# Designing a minibinder against a deaminase-reductase domain

A tryptophan on a loop, with arginine, tyrosine and phenylalanine nearby, marks this site on a bacterial bifunctional deaminase-reductase C-terminal domain-containing protein. All structures and binding effects described here come from computation and would need testing in the laboratory.

Target sequence: MGKVVSALSMSLDGFVADEHDGVAELIGWYQNGDVEITSADPRWTFHVTEASAVFLRAALAGVGALICGRRLFDLTNGWNGRHPAGCSIFVVSHSLPTGWPRDDVPVTFYPDAMAALDAAQAEAGDKTVAVSTPTITRQYLDAGLLDELTVSLVPVLLGEGTRFFGSLTVAPIRLTGPEVIEGRGVTHLTYRVLR

Starting binder, 89 residues: MEEAREKIRAVLRLLQENPEGNLNERERQLREVISEVLGGPPSESIMVLVGFRFLAKVEPGDEEALEEAVDEILEIVEEELEEQEEEEQ

This is the structural model for those sequences.
Amino acid sequence: MGKVVSALSMSLDGFVADEHDGVAELIGWYQNGDVEITSADPRWTFHVTEASAVFLRAALAGVGALICGRRLFDLTNGWNGRHPAGCSIFVVSHSLPTGWPRDDVPVTFYPDAMAALDAAQAEAGDKTVAVSTPTITRQYLDAGLLDELTVSLVPVLLGEGTRFFGSLTVAPIRLTGPEVIEGRGVTHLTYRVLR
Amino acid sequence: MEEAREKIRAVLRLLQENPEGNLNERERQLREVISEVLGGPPSESIMVLVGFRFLAKVEPGDEEALEEAVDEILEIVEEELEEQEEEEQ
Repeated sequence: MGKVVSALSMSLDGFVADEHDGVAELIGWYQNGDVEITSADPRWTFHVTEASAVFLRAALAGVGALICGRRLFDLTNGWNGRHPAGCSIFVVSHSLPTGWPRDDVPVTFYPDAMAALDAAQAEAGDKTVAVSTPTITRQYLDAGLLDELTVSLVPVLLGEGTRFFGSLTVAPIRLTGPEVIEGRGVTHLTYRVLR
Repeated sequence: MEEAREKIRAVLRLLQENPEGNLNERERQLREVISEVLGGPPSESIMVLVGFRFLAKVEPGDEEALEEAVDEILEIVEEELEEQEEEEQ
């Protein structure tokens, strides 16, 4: 059974977006190098340094399922079923959005994070289950179900915004690592979560 | 669309003239223009793709690169409009 991982770009002071949902200060590393990496959706073509390419290729190739929350689903319209990782999307939501489900789109809905994880793990097999939402990440951390945490750390202070890590009910949670890949304008830090 | 093009160009020209300026402020300015075109807030995935176009280097004085970035951003927005119309059908 594959790993359950969460990976996001983050400011040094712990934010994944500013107070206006702005992310431009955090995503420059996806486009600041000469190595082209294509994805499942050609609109998501990256140009990264060789160091970040090592990280990004492994991340994209290894993912067999994506879990996100309802808010991220609403904000992205489910990537219109074309997530760059090329995998099915498992949405945690208590209700179906208007116009869903859609038969020809690999997006499914689950009433809670545990149901979503069960289904995502069954789909992914030995591949990685990726969690794209801070609130779901925190739920899996609190439940001891997250195996790996990657922070693509950008040297910026946002001051306010959406925290990657917030109110954990079982803190402290200890980590081992990190495995470090230093790119341009970003440091990719991968930690294993101790259980 | 012509008005939106002019507004997008103006924002990218500000970035071109001051590349060390506040990137999230430029992103917010683009979000406002794109919101007007879409008739509502753009998806965050659209805004990341838009960010990729203006964070792809636009050197001072390079008008061709500026216009290419403007064209690419508008293409992203037009594709989103087409997808919204298809979902309504």

In the starting model, binder helix 3 lies against the target's Trp44, helix 2 meets the target's stretch from Asp18 to Glu25, and helix 4 faces several target arginines. Each mutant is made from the running best and compared with it. Mutations always refer to the binder.

## Helices 2 and 3 across the site

How does the design respond to E27K in helix 2 together with R53E in helix 3?

Result: The mutant ranks far worse and is dropped. Binder Glu27 rests against target Gly22 and Ala24 and hydrogen-bonds to the backbone of Val23 and Ala24, while binder Arg53 only grazes target Arg43. The mutant has no reliable pose. Lysine cannot accept hydrogen bonds from backbone NH groups as glutamate can, which is a plausible cause, but either charge reversal could be responsible.

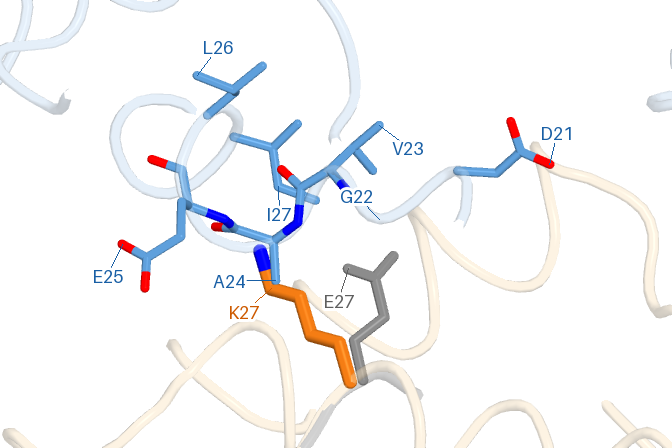
E27K laid onto the earlier design's pose near target Gly22, Val23 and Ala24, with the old side chain gray, the new one orange and target residues blue. Throughout, dashed lines are the polar contacts of just the one model drawn; a bond that most other predictions lack is treated as absent in the text.

What happens with L23R in helix 2 and F52M in helix 3?

Result: This pair ranks better and becomes the running best. Binder Arg23 keeps leucine's contacts with target Ala24 and Glu25, including the backbone hydrogen bond. Binder Met52 lies against target Tyr30, Gln31, Trp44 and Phe46 as phenylalanine did, but gives up Ile27. Binder Ala56 gains contact with target Gln31, and binder Phe54 eases away from Ala24. Flexible methionine may fit the aromatic patch more comfortably, or arginine may suit its acidic neighbor.

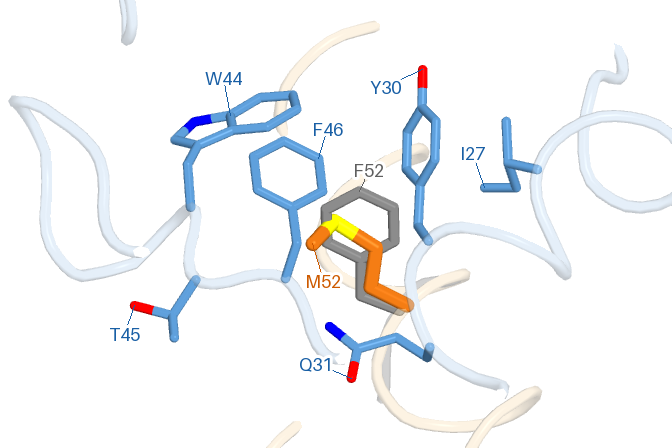
F52M among target Ile27, Tyr30, Gln31, Trp44 and Phe46.

And if M52A is combined with E83R in helix 4?

Result: It ranks far worse, so Met52 and Glu83 stay. No pose is predicted with confidence. Alanine is probably too short to cover the aromatic patch, and arginine replaces a hydrogen-bond partner of target Asn80 with a positive charge near target Arg82. The two effects cannot be separated.

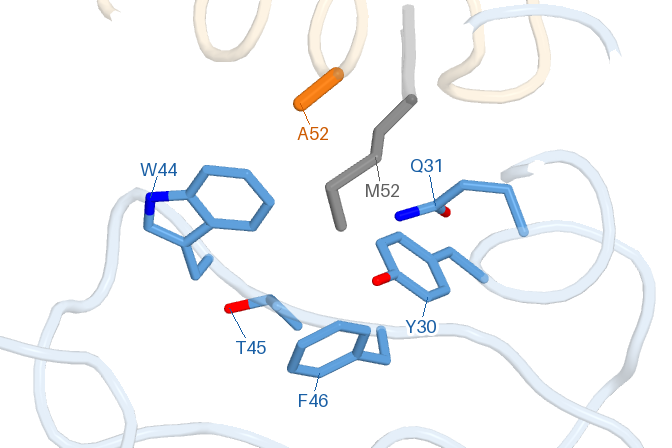
M52A beside target Tyr30, Gln31, Trp44 and Phe46.

What do L49Y and F54M, both in helix 3, do?

Result: The design ranks worse, and neither is kept. Binder Tyr49 meets target Arg43 and Trp44 just as leucine does, and position 54 still only brushes target Ala24. Elsewhere, binder Arg53 loses a hydrogen bond to the target's Arg43 backbone and binder Ala56 leaves Gln31, although binder Glu44 also moves away from the like-charged target Asp21. A small shift of the helix could account for this.

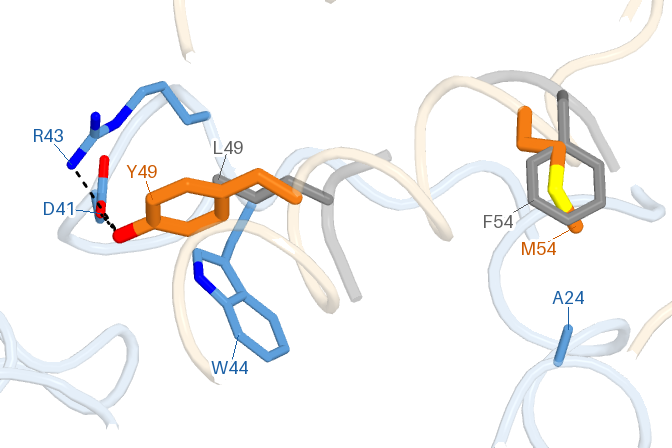
L49Y and F54M with target Ala24, Asp41, Arg43 and Trp44.

## The polar edges and the stretch around target Ala24

How do R31Y in helix 2 and E87I in helix 4 fare?

Result: Together they rank worse and are set aside. Binder Arg31 lightly touches target His20, Asp21 and Gly22, and binder Glu87 hydrogen-bonds to target Asn77. Neither replacement holds a lasting contact, and binder Ala56 loses target Gln31. These polar edges may prefer charged side chains to greasy ones.

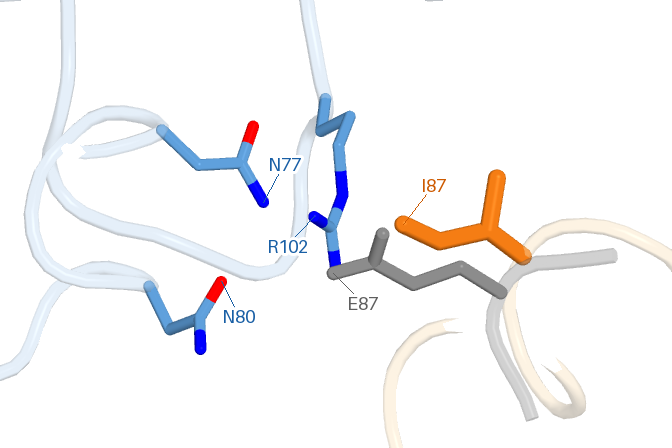
E87I near target Asn77, Asn80 and Arg102.

What is the effect of E27M in helix 2 with E79K in helix 4?

Result: The ranking is far worse, and the running best stands. The mutant finds no convincing placement. Methionine cannot reproduce binder Glu27's hydrogen bonds to the target backbone at Val23 and Ala24, and lysine removes the acid in binder Glu79's salt bridge with target Arg43. Both replacements of Glu27 so far point to a need for its carboxylate, though each comes with another mutation.

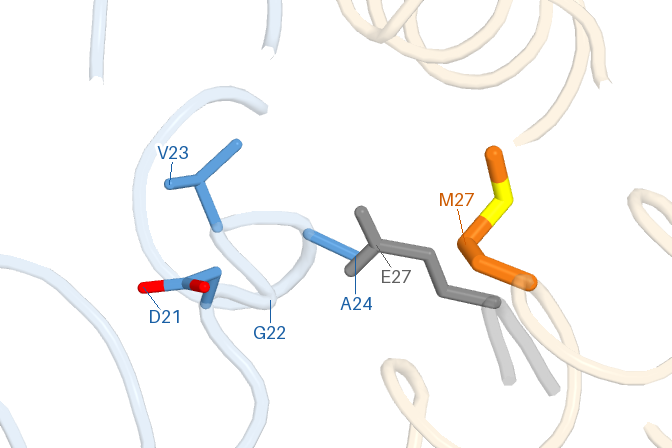
E27M next to target Asp21, Gly22, Val23 and Ala24.

Where does N24L in helix 2, paired with L49D in helix 3, leave the design?

Result: It ranks far worse and is discarded. The binding mode becomes uncertain. Binder Asn24 hydrogen-bonds to target Asp18 and to the backbone of Gly22, Ala24 and Glu25, a network that leucine's side chain cannot make. Aspartate at binder position 49 puts a charge where leucine lay against target Arg43 and Trp44. Either change could be costly.

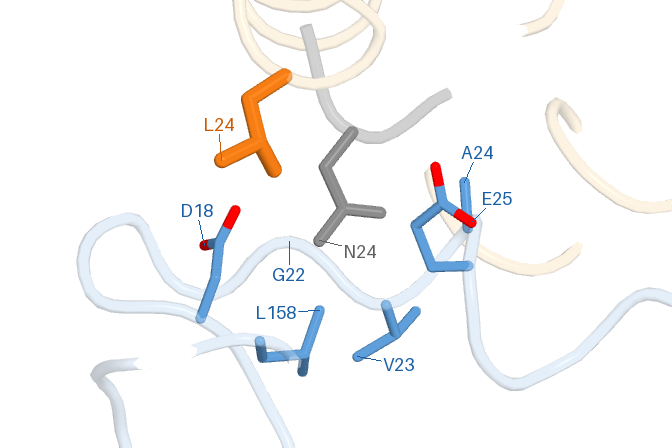
N24L laid onto the earlier design's pose, near target Asp18, Gly22, Ala24 and Glu25.

What does F54E in helix 3 do alone?

Result: This single mutation ranks far worse, so Phe54 stays. The mutant cannot be placed on the target with any certainty, even though binder Phe54 only skims target Ala24. That faint contact does not explain the loss. The ring may instead support the binder's own fold.

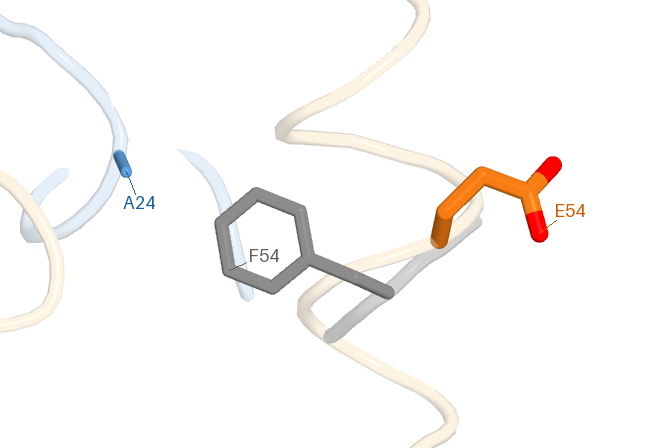
F54E near target Ala24.

## The start of helix 3

How does the binder take to E44M?

Result: The mutant ranks better and takes over as the running best. Binder Glu44 sits close to target Asp21, acid against acid. Methionine rests against that aspartate while keeping the contact with target Leu75 and the hydrogen bond between their backbones. The gain belongs to this mutation alone, and likely comes from relieving repulsion while giving the leucine a nonpolar neighbor.

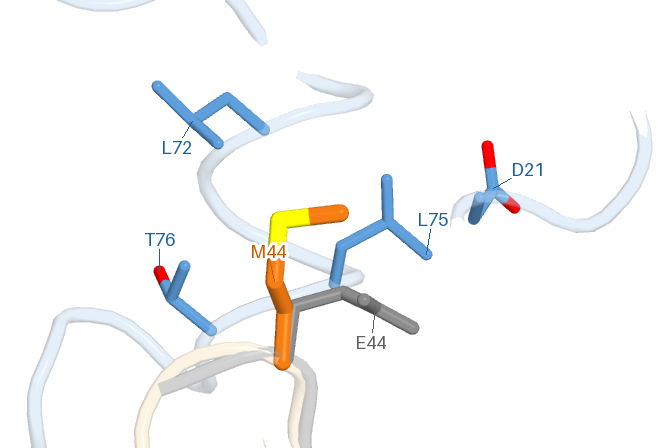
E44M with target Asp21, Leu72, Leu75 and Thr76.

What about the next positions along, S45V and I46V?

Result: The pair ranks better and is carried forward. Binder Ser45 touches target Trp44 and Thr76 and hydrogen-bonds to the Thr76 backbone. Valine gives up that bond and settles against Thr76 and Trp79. Binder position 46 loses its faint touch on target Arg43, and binder Met44 draws away from Asp21. Nonpolar contact with Trp79 is a reasonable explanation, but Val45 is not tested alone.

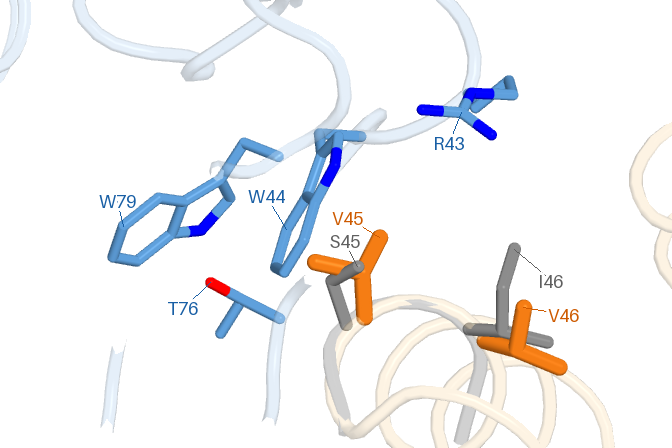
S45V and I46V with target Arg43, Trp44, Thr76 and Trp79.

## Helix 4 and the residues leading into it

What follows from K57R, in the loop after helix 3, with E83Q in helix 4?

Result: The ranking is about the same, and the running best is retained. Neither side chain at binder position 57 holds on to the target. Binder Gln83 loses glutamate's salt bridge with target Arg82, and its hydrogen bond to Asn80 fades to a light touch. Those interactions therefore appear dispensable here.

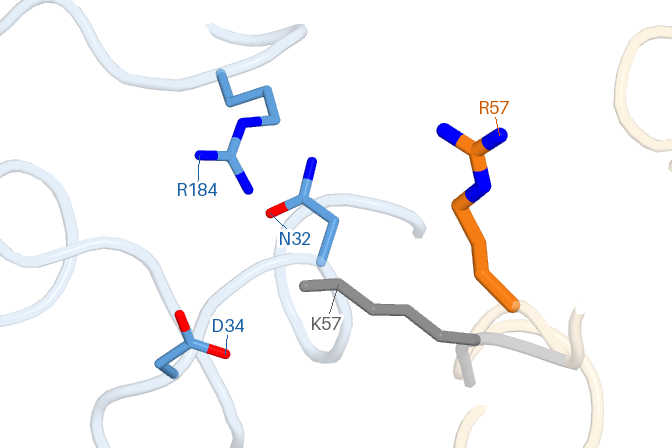
K57R with target Asn32, Asp34 and Arg184.

How does A65G in helix 4 compare?

Result: It ranks roughly level and is not adopted. Neither residue has a persistent contact with the target. Glycine tends to weaken helices, but no clear cost appears.

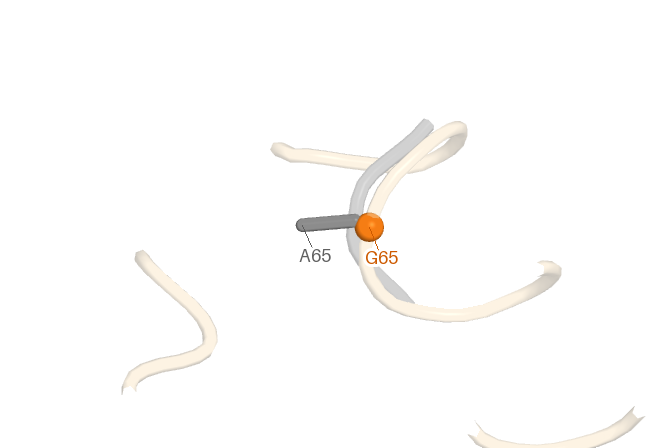
A65G, with no target residue close enough to be drawn.

What comes of F54L in helix 3 plus E83K in helix 4?

Result: This combination ranks far worse and is left behind. Binder Leu54 loses the slight touch on target Ala24. Binder Lys83 gives up the bonds to target Asn80 and Arg82 and lands near the positive Arg43, while binder Glu79 loses a salt bridge to Arg82. Since neutral glutamine is tolerated at position 83, repulsion seems likelier than the missing bonds to matter. Removing the Phe54 ring may also contribute.

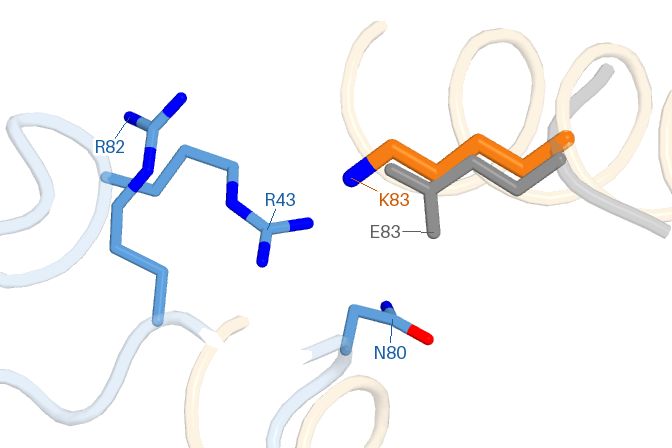
E83K among target Arg43, Asn80 and Arg82.

## Around target Ala24, Ile27 and Trp44

What happens when G51V in helix 3 accompanies A56G in the following loop?

Result: The design ranks better, making it the new running best. Binder Gly51 has no stable contact, whereas valine reaches target Ala24 and Ile27. Position 56 grazes target Gln31 either way. Binder Asn24 gains packing against target Asp18, and binder Glu79 loses its salt bridge with Arg82. Valine probably fills a nonpolar gap, although Gly56 may share the credit.

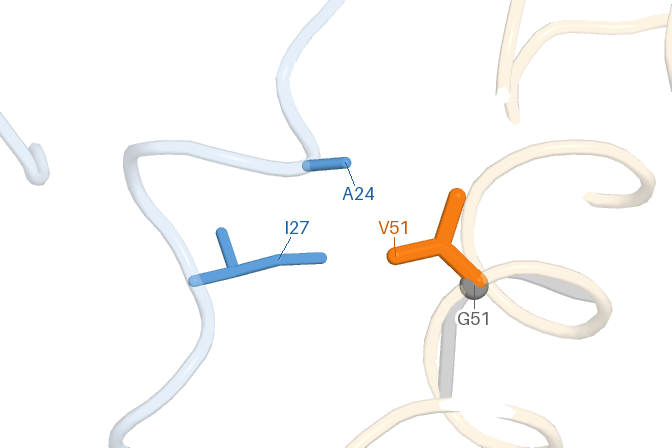
G51V beside target Ala24 and Ile27.

How do R23Q and R28I in helix 2 turn out?

Result: They rank far worse, and both arginines remain. Binder Gln23 keeps only a light touch on target Ala24 and Glu25 and loses the backbone hydrogen bond. Binder Ile28 still lies against target His20. Binder Asn24 loses its packing on target Asp18 and its hold on Gly22. Helix 2 appears to loosen, perhaps because positive charge is removed beside an acidic stretch. Leucine also held the contacts at position 23, so charge cannot be the whole story there.

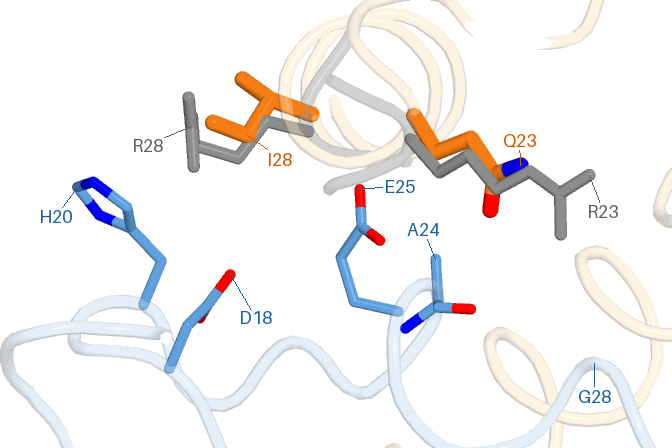
R23Q and R28I with target Asp18, His20, Ala24 and Glu25.

What is the outcome for V48M in helix 3 with E86A in helix 4?

Result: The mutant ranks about the same and is not kept. Binder Met48 leans on target Trp44 as valine does, and position 86 has no regular partner before or after. Binder Glu83 loses its salt bridge to target Arg82, again without evident cost.

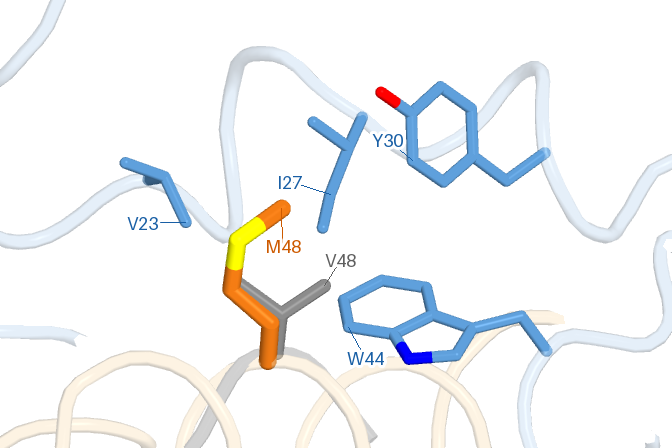
V48M with target Val23, Ile27, Tyr30 and Trp44.

How does F54E behave now that the running best carries Val51?

Result: Once more it ranks far worse and is rejected. Binder Glu54 makes no sustained target contact, binder Arg53 loses its hydrogen bond to the target's Arg43 backbone, and binder Leu55 leaves target Ile27. These losses suggest that Phe54 helps position the end of helix 3, which would also fit the poorer rankings of mutants carrying methionine or leucine there.

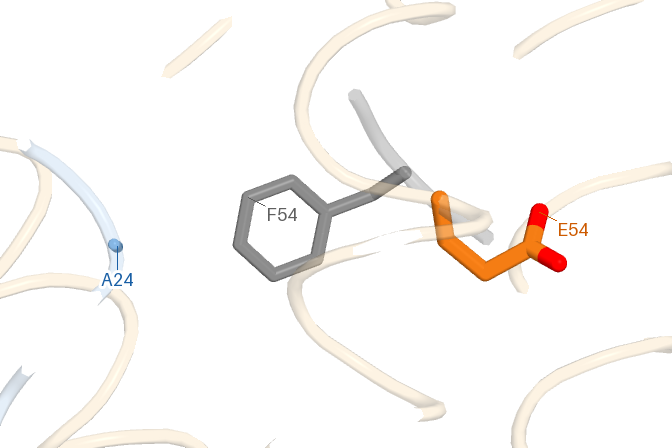
F54E with target Ala24.

And V48M by itself?

Result: The ranking is essentially unchanged, so Val48 stays. Either side chain sits against target Trp44, and methionine's extra length finds no new partner.

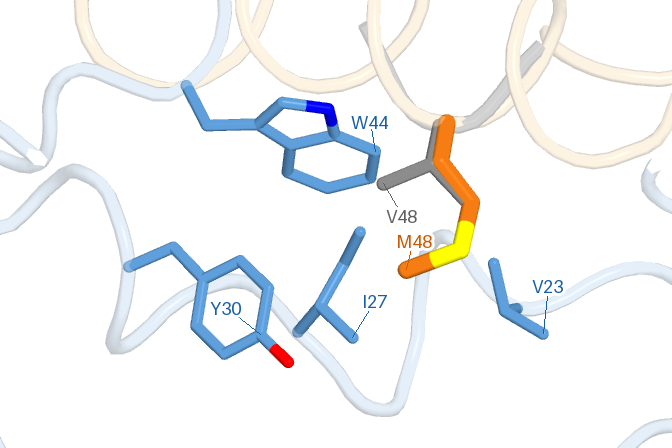
V48M near target Val23, Ile27, Tyr30 and Trp44.

## What this target wants from a binder

The best design overall carries L23R, E44M, S45V, I46V, G51V, F52M and A56G. It ranks far better than the start, and its interface is predicted with confidence.

Final sequence: MEEAREKIRAVLRLLQENPEGNRNERERQLREVISEVLGGPPSMVVMVLVVMRFLGKVEPGDEEALEEAVDEILEIVEEELEEQEEEEQ

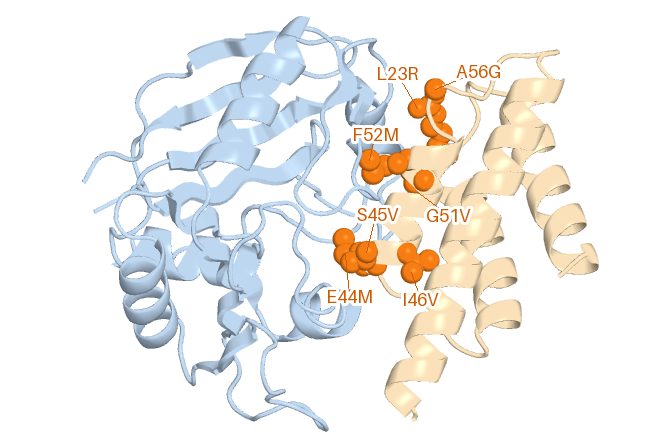
The whole final complex, with the target pale blue, the binder pale orange and side chains that differ from the start as orange spheres.

The predictions favor a nonpolar face on binder helix 3. Met44 meets target Leu72, Leu75 and Thr76, and Val45 meets Trp44, Thr76 and Trp79. Valine or methionine at binder position 48 joins Leu49 against target Trp44. Binder Val51 covers target Ala24 and Ile27, and Met52 spans Tyr30, Gln31, Trp44 and Phe46. Binder Phe54 is best kept despite its minimal target contact.

On helix 2, the models favor hydrogen-bonding side chains, with Asn24 and Glu27 holding the target backbone between Gly22 and Glu25, flanked by Arg23 and Arg28. On helix 4, they favor acidic or neutral polar residues facing the target's arginines, and the salt bridge from binder Glu83 appears optional.

The clearest things to avoid, according to the predictions, are glutamate at binder positions 44 and 54. Paired mutations also argue, less directly, against replacing Asn24 or Glu27, shrinking Met52, charging position 49, or putting a positive charge at position 79 or 83.